The starting design was an antibody Fv, a VH and a VL domain, modelled against ribonuclease P protein component 2 from a Candidatus Aenigmatarchaeota archaeon. Nobody measured binding here, and every structure and outcome below was computed by a predictive model. Residues are numbered sequentially along each chain, and those without a VH or VL label belong to the target.

Target: MREKKRYIVFRIHSEQPVPYHSLKSAIIDSLLEFLGENDFAKAKPRLIKNLCNGKEGFLQTSPKWVDPCKFALALVHQVADQKIIIQTIKVAGTIKSGKLALIANKKFP

Starting design: VH: EVQLVESGGGLVQPGGSLRLSCAASGFTISKYWMSWVRQAPGKGLEWVANIRHKGDRKYYLDSLKGRFTISRDNAKNSLYLQMNSLRAEDTAVYYCARALLPADLILAPWGQGTLVTVSS VL: DIQMTQSPSSLSASVGDRVTITCRASQGVDDDLAWYQQKPGKAPKLLLYAIDDLESGVPSRFSGSGSGTDFTLTISSLQPEDFATYYCQQYKYFRLTFGQGTKVEIK

In silico complex, binder last:
Amino acid sequence: MREKKRYIVFRIHSEQPVPYHSLKSAIIDSLLEFLGENDFAKAKPRLIKNLCNGKEGFLQTSPKWVDPCKFALALVHQVADQKIIIQTIKVAGTIKSGKLALIANKKFP
Amino acid sequence: EVQLVESGGGLVQPGGSLRLSCAASGFTISKYWMSWVRQAPGKGLEWVANIRHKGDRKYYLDSLKGRFTISRDNAKNSLYLQMNSLRAEDTAVYYCARALLPADLILAPWGQGTLVTVSS
Amino acid sequence: DIQMTQSPSSLSASVGDRVTITCRASQGVDDDLAWYQQKPGKAPKLLLYAIDDLESGVPSRFSGSGSGTDFTLTISSLQPEDFATYYCQQYKYFRLTFGQGTKVEIK
């Protein structure tokens, strides 16, 4: 049976684009703090490097863990010595759907 | 300049104990996970332990659990490794290393290492 | 634990050669893969992380590729200062593992 995937599609509000590795480090730390080690392993969260551009990103997880992961993202308030806000745009079943949601959100911020 | 300097290595009998120290300068360790990595003479790198920046989570190579304890003192900008019940196979150079980014366990910089020799 | 297996264990090469070192993980590590260089008597030095991102000050002749479980470090034109031992490292979860190392020697 194929494991279902979900993509938490988000926008980053910050003065400067956020470097991928700094963003990943902050998100992983928040996930560990909120979920704990065991649930982190079950959630299998993955920030998708080639879909992160400093202003937007995709966090892959499984359906059960979407809401806890969204909460952990919301708790991230500082990366690379700048204050940030991570805004969830959509929870998408495909990368294509997530990209469309980012385009639509840009038109109506 | 960002630096890590290990100390406390030396010769010890099997069953003995040592405490390694790692002094950081040029940055504050309080933002970073810290690691110990060892290398036996002529052998490869072996991860020993990690500690989260707050000190509230610690991870060990399974074979060392119960014998080694990683700790940090963020106020003194220092990392420690308490090694108990030492065995000959613990003979190695012990390196202190910093996570390159907060909570991302890519190791840079490394200290110069301190030699621990466990021998009768 | 995730085991990291490097190949070859050693190789001999001449200045100017293209050198390729492989690293295989026993299970998927996504893009959480780093490479280190170590010269005798010295601490390891970070070369690459996230498969293919160069650390500051590392020459562009070093490159990385791969995904999931199979990764490659390439030195496009070997220089005298590149004779060293190279290690891969996974950092997918909060326990780290290194490959056993690949020694690159002068021919």
């Amino acid at each position: 049976m194929r494991e279902k995937k979900r993509y938490i599609v988000f926008r980053i509000h910050s003065e400067q684009p956020v470097p991928y590795h700094s963003l990943k480090s902050a998100i992983i730390d928040s996930l560990l703090e909120f979920l704990g080690e065991n649930d982190f392993a079950k959630a299998k969260p993955r920030l998708i490097k080639n879909l992160c551009n400093g202003k937007e990103g995709f966090l892959q997880t499984s359906p059960k863990w979407v809401d806890p992961c969204k909460f952990a993202l919301a708790l991230v308030h500082q990366v690379a010595d700048q204050k940030i806000i991570i805004q969830t745009i959509k929870v998408a079943g495909t990368i294509k759907s997530g990209k469309l949601a980012l385009i639509a959100n840009k038109k109506f911020p | 300049e960002v630096q890590l300097v290990e100390s406390g290595g030396g010769l010890v009998q099997p069953g003995g104990s040592l405490r390694l120290s790692c002094a950081a300068s040029g940055f504050t360790i309080s933002k970073y996970w810290m690691s110990w990595v060892r290398q036996a003479p002529g052998k490869g790198l072996e991860w020993v332990a990690n500690i989260r920046h707050k000190g509230d989570r610690k991870y060990y190579l399974d074979s060392l659990k119960g014998r080694f304890t990683i700790s940090r003192d963020n106020a003194k900008n220092s990392l420690y490794l308490q090694m108990n019940s030492l065995r000959a196979e613990d003979t190695a150079v012990y390196y202190c290393a910093r996570a390159l980014l907060p909570a991302d366990l890519i190791l840079a910089p490394w200290g110069q290492g301190t030699l621990v020799t466990v021998s009768s | 634990d995730i085991q990291m297996t490097q190949s070859p264990s050693s190789l001999s090469a001449s200045v100017g050669d293209r050198v390729t070192i492989t690293c295989r993980a026993s299970q998927g590590v996504d893009d959480d893969l780093a490479w280190y260089q170590q010269k005798p008597g010295k601490a390891p030095k970070l070369l690459l992380y996230a498969i293919d991102d160069l650390e500051s000050g590392v020459p562009s002749r070093f490159s990385g590729s791969g995904s999931g479980t199979d990764f490659t470090l390439t030195i496009s034109s070997l220089q005298p200062e590149d004779f060293a031992t190279y290690y891969c490292q996974q950092y997918k979860y909060f326990r780290l593992t290194f490959g056993q190392g690949t020694k690159v020697e002068i021919k």

The Fv sat on a largely helical surface. At one end, acidic VL residues formed salt bridges with the target's Lys24 and Lys49. At the other, VH Arg52 and VH Lys54 paired with an acidic patch made of Asp29 and Glu33. Between them, CDR-H3 lay along His21, Ser25 and Asp29, while VH Trp33, VL Tyr93 and VL Phe94 covered the hydrophobic residues Ile28, Leu32 and Phe40.

## Step 1: VL A50L

VL Ala50, in CDR-L2, rested against Lys49 and made a backbone hydrogen bond to it. It would seem that A50L left predicted affinity higher, and this variant became the best design so far.

The leucine kept the hydrogen bond and reached Tyr20 and His21. VH Leu100, Asp104 and Ile106 also gained contact with His21, while hydrogen bonds from VH Ala103 to Ser25 and from VL Asp53 to His21 disappeared. The larger hydrophobic side chain probably filled space beside two target rings that a methyl group could not reach.

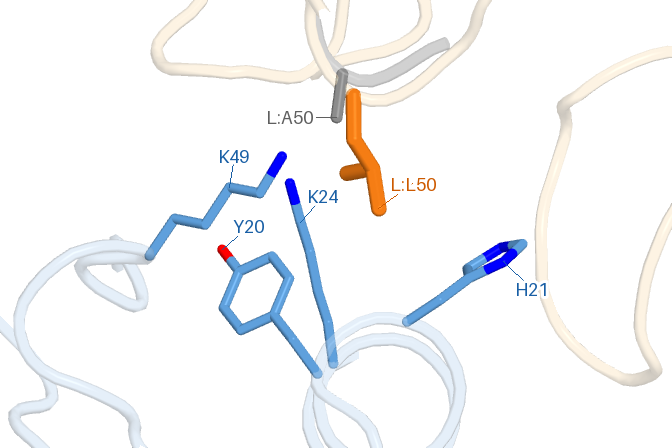
VL A50L beside Tyr20, His21, Lys24 and Lys49, with the old side chain in gray, the new one in orange and target residues in blue. The close-ups each come from a single predicted structure, whose polar contacts are dashed; some don't hold up in repeat predictions, and the text doesn't count them.

## Step 2: VL Y49F

VL Tyr49, a framework residue, lay against His21. Basically, removing its hydroxyl with Y49F pushed predicted binding downward, so the tyrosine stayed.

The phenylalanine still touched His21, and the contacts offered no explanation for the loss.

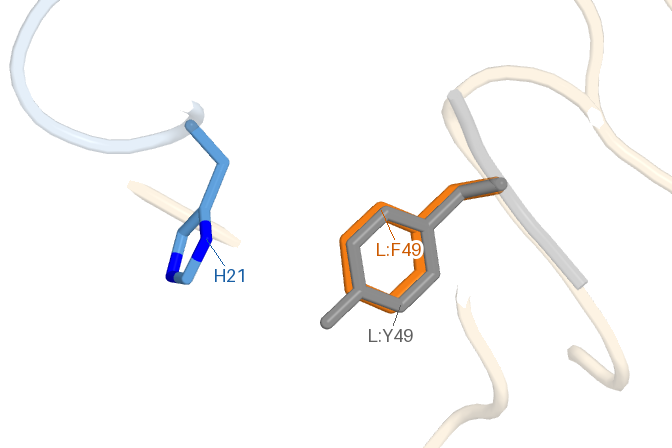
VL Y49F next to the target's His21.

## Step 3: VL D30W

In the best design so far, VL Asp30 of CDR-L1 packed against Arg46 and formed a salt bridge with it. As for D30W, the variant was predicted to bind far more loosely and was set aside.

The tryptophan still lay against Arg46 but could not pair with its charge. VH Asp104 gained a salt bridge to Lys24, yet the links from VL Asp31 to Tyr20 and from VH Arg57 to Glu37 weakened or vanished. A bulky ring was apparently a poor substitute for a carboxylate beside this arginine.

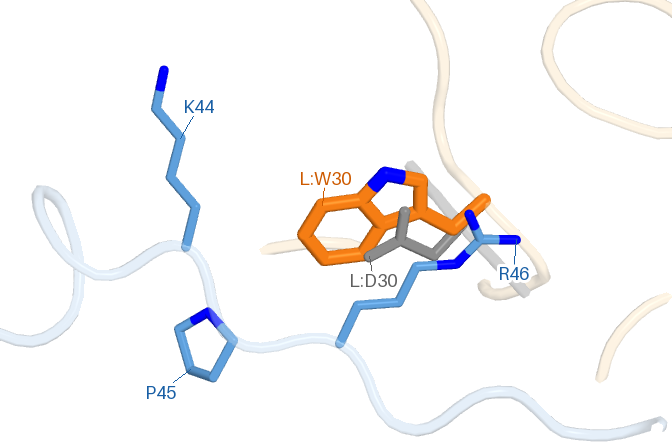
VL D30W near Lys44, Pro45 and Arg46.

## Step 4: VH L101S

VH Leu101, in CDR-H3, packed against His21. It would seem that L101S left predicted affinity much lower, and the leucine was kept.

The model could no longer place the Fv with confidence, so no new contacts could be read. Serine is small and polar, and it probably took away nonpolar cover that helped seat the loop on the helix.

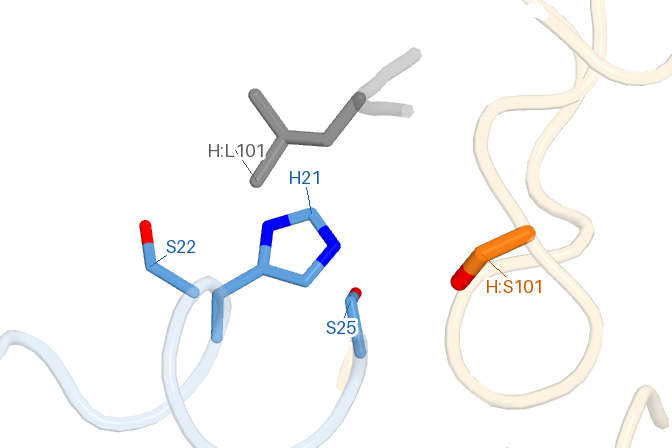
VH L101S laid onto the earlier design's pose, with His21, Ser22 and Ser25.

## Step 5: VL D52Q

VL Asp52, in CDR-L2, formed a salt bridge with Lys49. Basically, D52Q pushed modelled binding downward, and the change was dropped.

The glutamine found no lasting partner on the target. VH Arg57 and VH Tyr59 also lost polar contacts with Glu37, and VL Asp31 lost its packing against Tyr20. The likely lesson was that a neutral amide could not replace a negative charge at Lys49, even with VL Asp53 nearby.

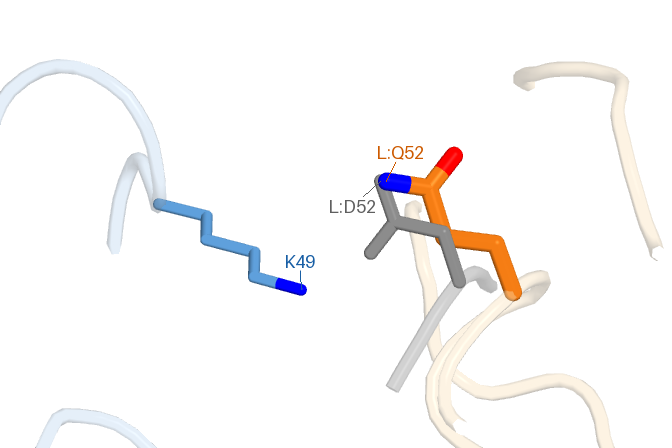
VL D52Q next to Lys49.

## Step 6: VL D31K

VL Asp31 both packed against Tyr20 and hydrogen-bonded to it, and it made a salt bridge with Lys24. With the charge reversed by D31K, the Fv was predicted to bind far more loosely, so the aspartate remained.

No reliable arrangement of the complex emerged. The lysine would have faced Lys24 in an already basic region, presumably turning attraction into repulsion.

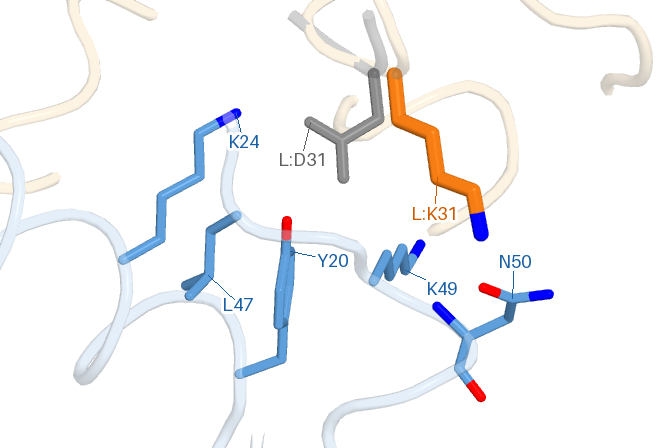
VL D31K placed on the earlier design's pose, among Tyr20, Lys24, Leu47, Lys49 and Asn50.

## Step 7: VH A103G

VH Ala103, in CDR-H3, rested on Ser25 and Asp29. It would seem that A103G left computed affinity higher, and the change was carried forward alongside VL A50L.

The glycine only grazed Ser25, Ile28 and Asp29, so added contact did not explain the gain. Removing the methyl group may have eased a tight fit against the helix, or allowed a backbone shape that alanine disfavors.

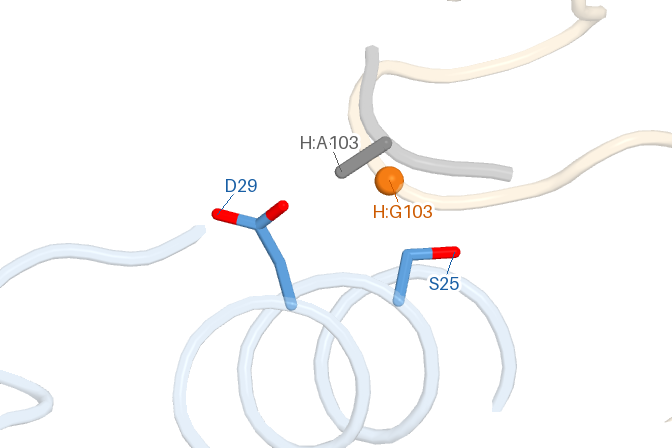
VH A103G beside Ser25 and Asp29.

## Step 8: VL F94Y

VL Phe94, in CDR-L3, nestled against Ile28, Leu32 and Phe40. Basically, F94Y pushed predicted binding sharply downward, and the phenylalanine was retained.

The tyrosine still touched Leu32, but it left Ile28 and Phe40 for Glu37, where it hydrogen-bonded to the backbone. VH Trp33 lost its contact with Leu32 as well. A hydroxyl is costly to bury without a partner, and finding one probably drew the ring out of the hydrophobic patch. The new hydrogen bond evidently did not repay the lost packing.

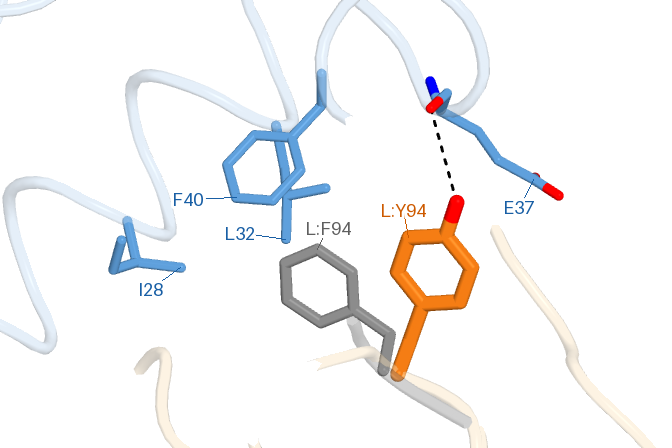
VL F94Y among Ile28, Leu32, Glu37 and Phe40.

## Step 9: VL Y93Q

The neighboring VL Tyr93 lay against Phe40 and Ala41. As for Y93Q, it gave an Fv expected to bind much more loosely, and it was not kept.

The glutamine made no consistent contact with the target, and VL Phe94 slipped away from Ile28. This suggested that the aromatic ring both covered Phe40 and helped position its neighbor, tasks poorly suited to a flexible polar side chain.

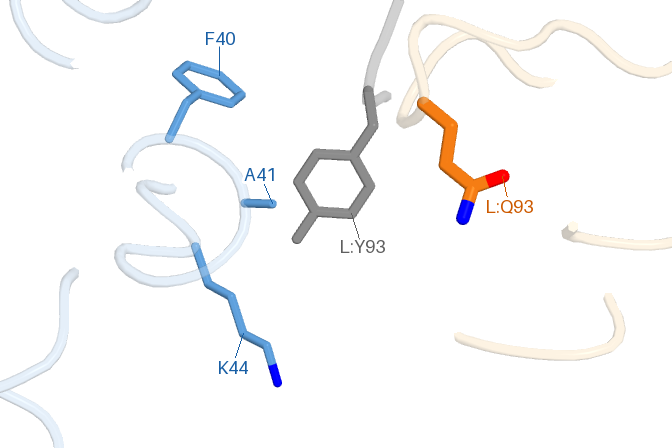
VL Y93Q near Phe40, Ala41 and Lys44.

## Step 10: VH D104L

VH Asp104, in CDR-H3, made a hydrogen bond to His21. It would seem that D104L left predicted affinity higher, and it joined the two earlier changes in the best design so far.

The leucine packed against Lys24 and Ser25. The loop also resettled: VH Leu101 reached Ser25 and the backbone of VH Pro102 hydrogen-bonded to it, while VH Leu100, VH Ile106 and VL Tyr49 let go of His21. Lysine has a long hydrocarbon stem beneath its charge. With VL Asp31 and Asp32 already pairing with that charge, nonpolar packing here was probably worth more than another acid.

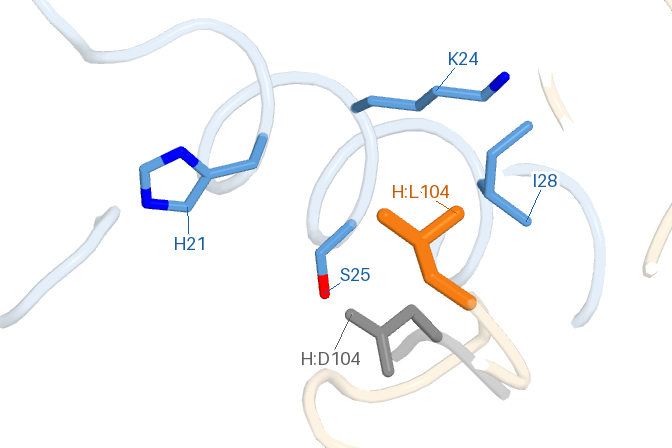
VH D104L with His21, Lys24, Ser25 and Ile28.

## Step 11: VH R57Y

VH Arg57, in CDR-H2, leaned on Leu32. Basically, R57Y moved predicted binding neither way, and the arginine stayed.

The tyrosine touched both Leu32 and Glu37. Either side chain could apparently supply the packing here, and the extra contact brought no clear benefit.

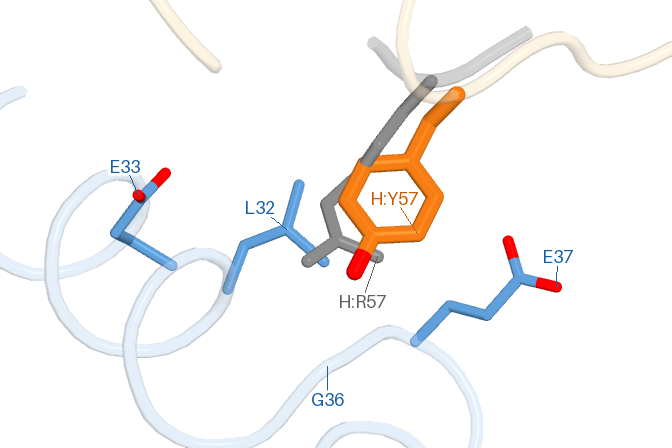
VH R57Y near Leu32, Glu33, Gly36 and Glu37.

## Step 12: VH R52Y

VH Arg52, also in CDR-H2, formed salt bridges with Asp29 and Glu33. With R52Y, the Fv was predicted to bind about as tightly as the best design so far, and the change was not adopted.

The tyrosine hydrogen-bonded to both acids and packed against them and Leu32. VH Asp56 no longer sat close to the like-charged Glu33, VH Tyr59 lost its hydrogen bond to Glu37, and the backbone bond to Ser25 passed from VH Pro102 to VH Gly103. These gains and losses seemed to cancel, with hydrogen bonds and packing standing in for the charge.

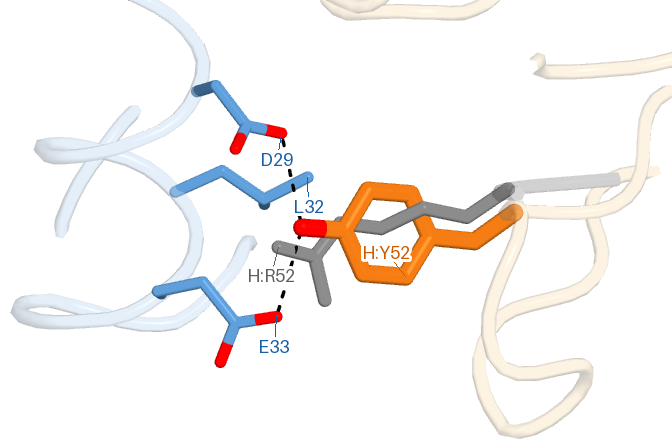
VH R52Y beside Asp29, Leu32 and Glu33.

## Step 13: VH I106A

VH Ile106, in CDR-H3, by now had no stable contact with the target. It would seem that I106A left modelled affinity about where it was, so the isoleucine remained.

The alanine likewise stayed clear of the target. Nearby, VH Leu104 moved from Lys24 and Ser25 to His21, VL Leu50 reached Lys24, and VH Pro102 touched Asp29. The loop could apparently absorb a smaller side chain at a position outside the interface.

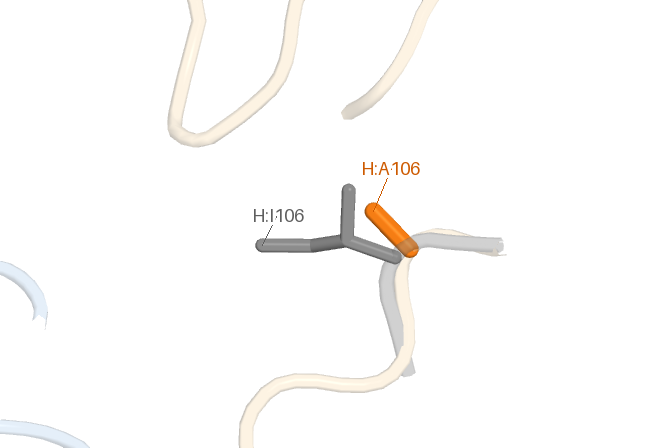
VH I106A, with no target residue close enough to be drawn.

## Step 14: VL D32W

VL Asp32, in CDR-L1, formed a salt bridge with Lys24. Basically, D32W pushed predicted binding far downward, and the change was discarded.

The model settled on no trustworthy pose. Tryptophan removed a charge partner of Lys24 and probably crowded the site too, though this step could not separate the two effects.

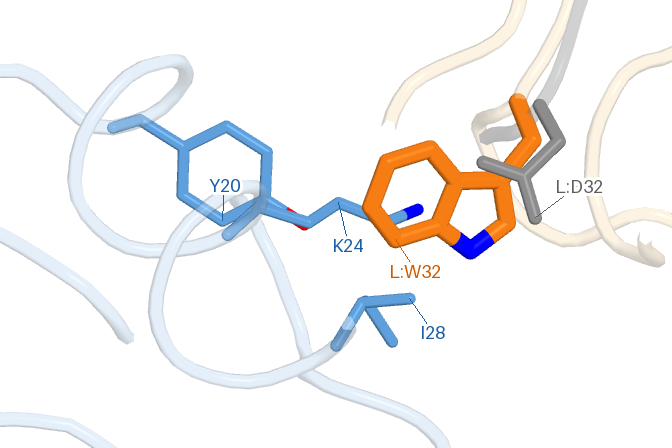
VL D32W overlaid on the earlier design's pose, with Tyr20, Lys24 and Ile28.

## Step 15: VH L104G

VH Leu104 packed against Lys24 and Ser25. As for L104G, the variant was predicted to bind far more loosely, and the leucine was kept.

The position of the Fv became uncertain. Glycine offered neither the leucine's packing nor the side-chain hydrogen bond of the earlier aspartate, and directly after VH Gly103 it may have made the loop too flexible. The gain in step 10 therefore probably owed something to the leucine itself, beyond the removal of a charge.

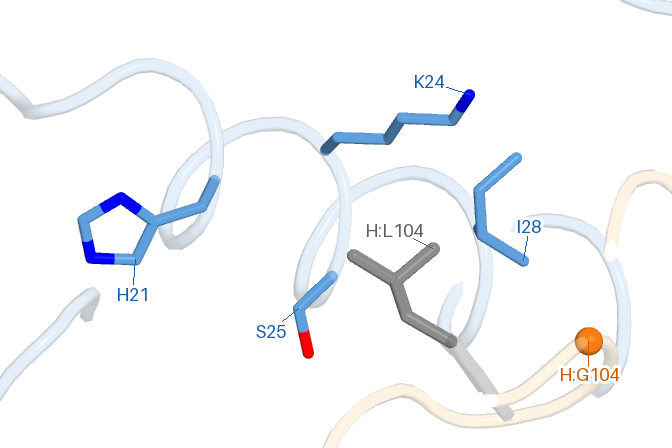
VH L104G laid onto the earlier design's pose, with His21, Lys24, Ser25 and Ile28.

## The final design and what the target wants

The best design overall carried VL A50L, VH A103G and VH D104L. It was predicted to bind far better than the starting design, with a confidently modelled interface.

Final design: VH: EVQLVESGGGLVQPGGSLRLSCAASGFTISKYWMSWVRQAPGKGLEWVANIRHKGDRKYYLDSLKGRFTISRDNAKNSLYLQMNSLRAEDTAVYYCARALLPGLLILAPWGQGTLVTVSS VL: DIQMTQSPSSLSASVGDRVTITCRASQGVDDDLAWYQQKPGKAPKLLLYLIDDLESGVPSRFSGSGSGTDFTLTISSLQPEDFATYYCQQYKYFRLTFGQGTKVEIK

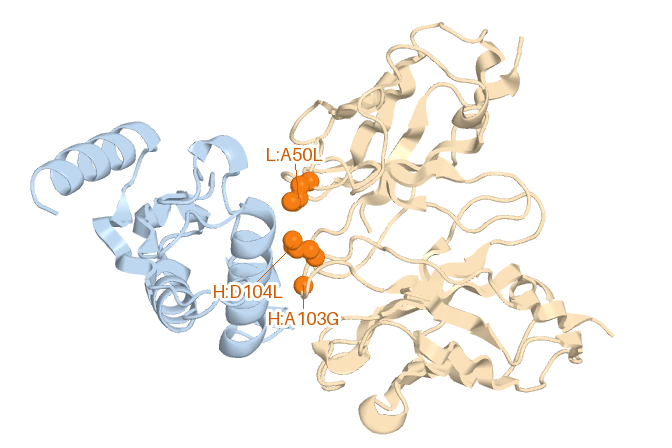
The whole final complex, with the target in pale blue, the binder in pale orange and the side chains that differ from the start as orange spheres.

The predictions favored acids facing the target's basic residues: VL Asp30 at Arg46, VL Asp31 and Asp32 at Lys24, and VL Asp52 at Lys49. Along the helix running from Tyr20 to Ser25, they favored leucines at VL 50, VH 101 and VH 104, with glycine over alanine at VH 103. The hydrophobic patch of Ile28, Leu32 and Phe40 was best served by aromatic rings, Tyr at VL 93 and Phe at VL 94, and tyrosine was also preferred to phenylalanine at VL 49. There was more freedom at VH 52 and VH 57, where arginine and tyrosine did about equally well, and at VH 106, which tolerated alanine.

The changes the predictions disfavored most were putting a bulky or positive side chain in place of a CDR-L1 acid, shrinking the leucines at VH 101 or VH 104, replacing the ring at VL 93 with a polar chain, and adding a hydroxyl at VL 94.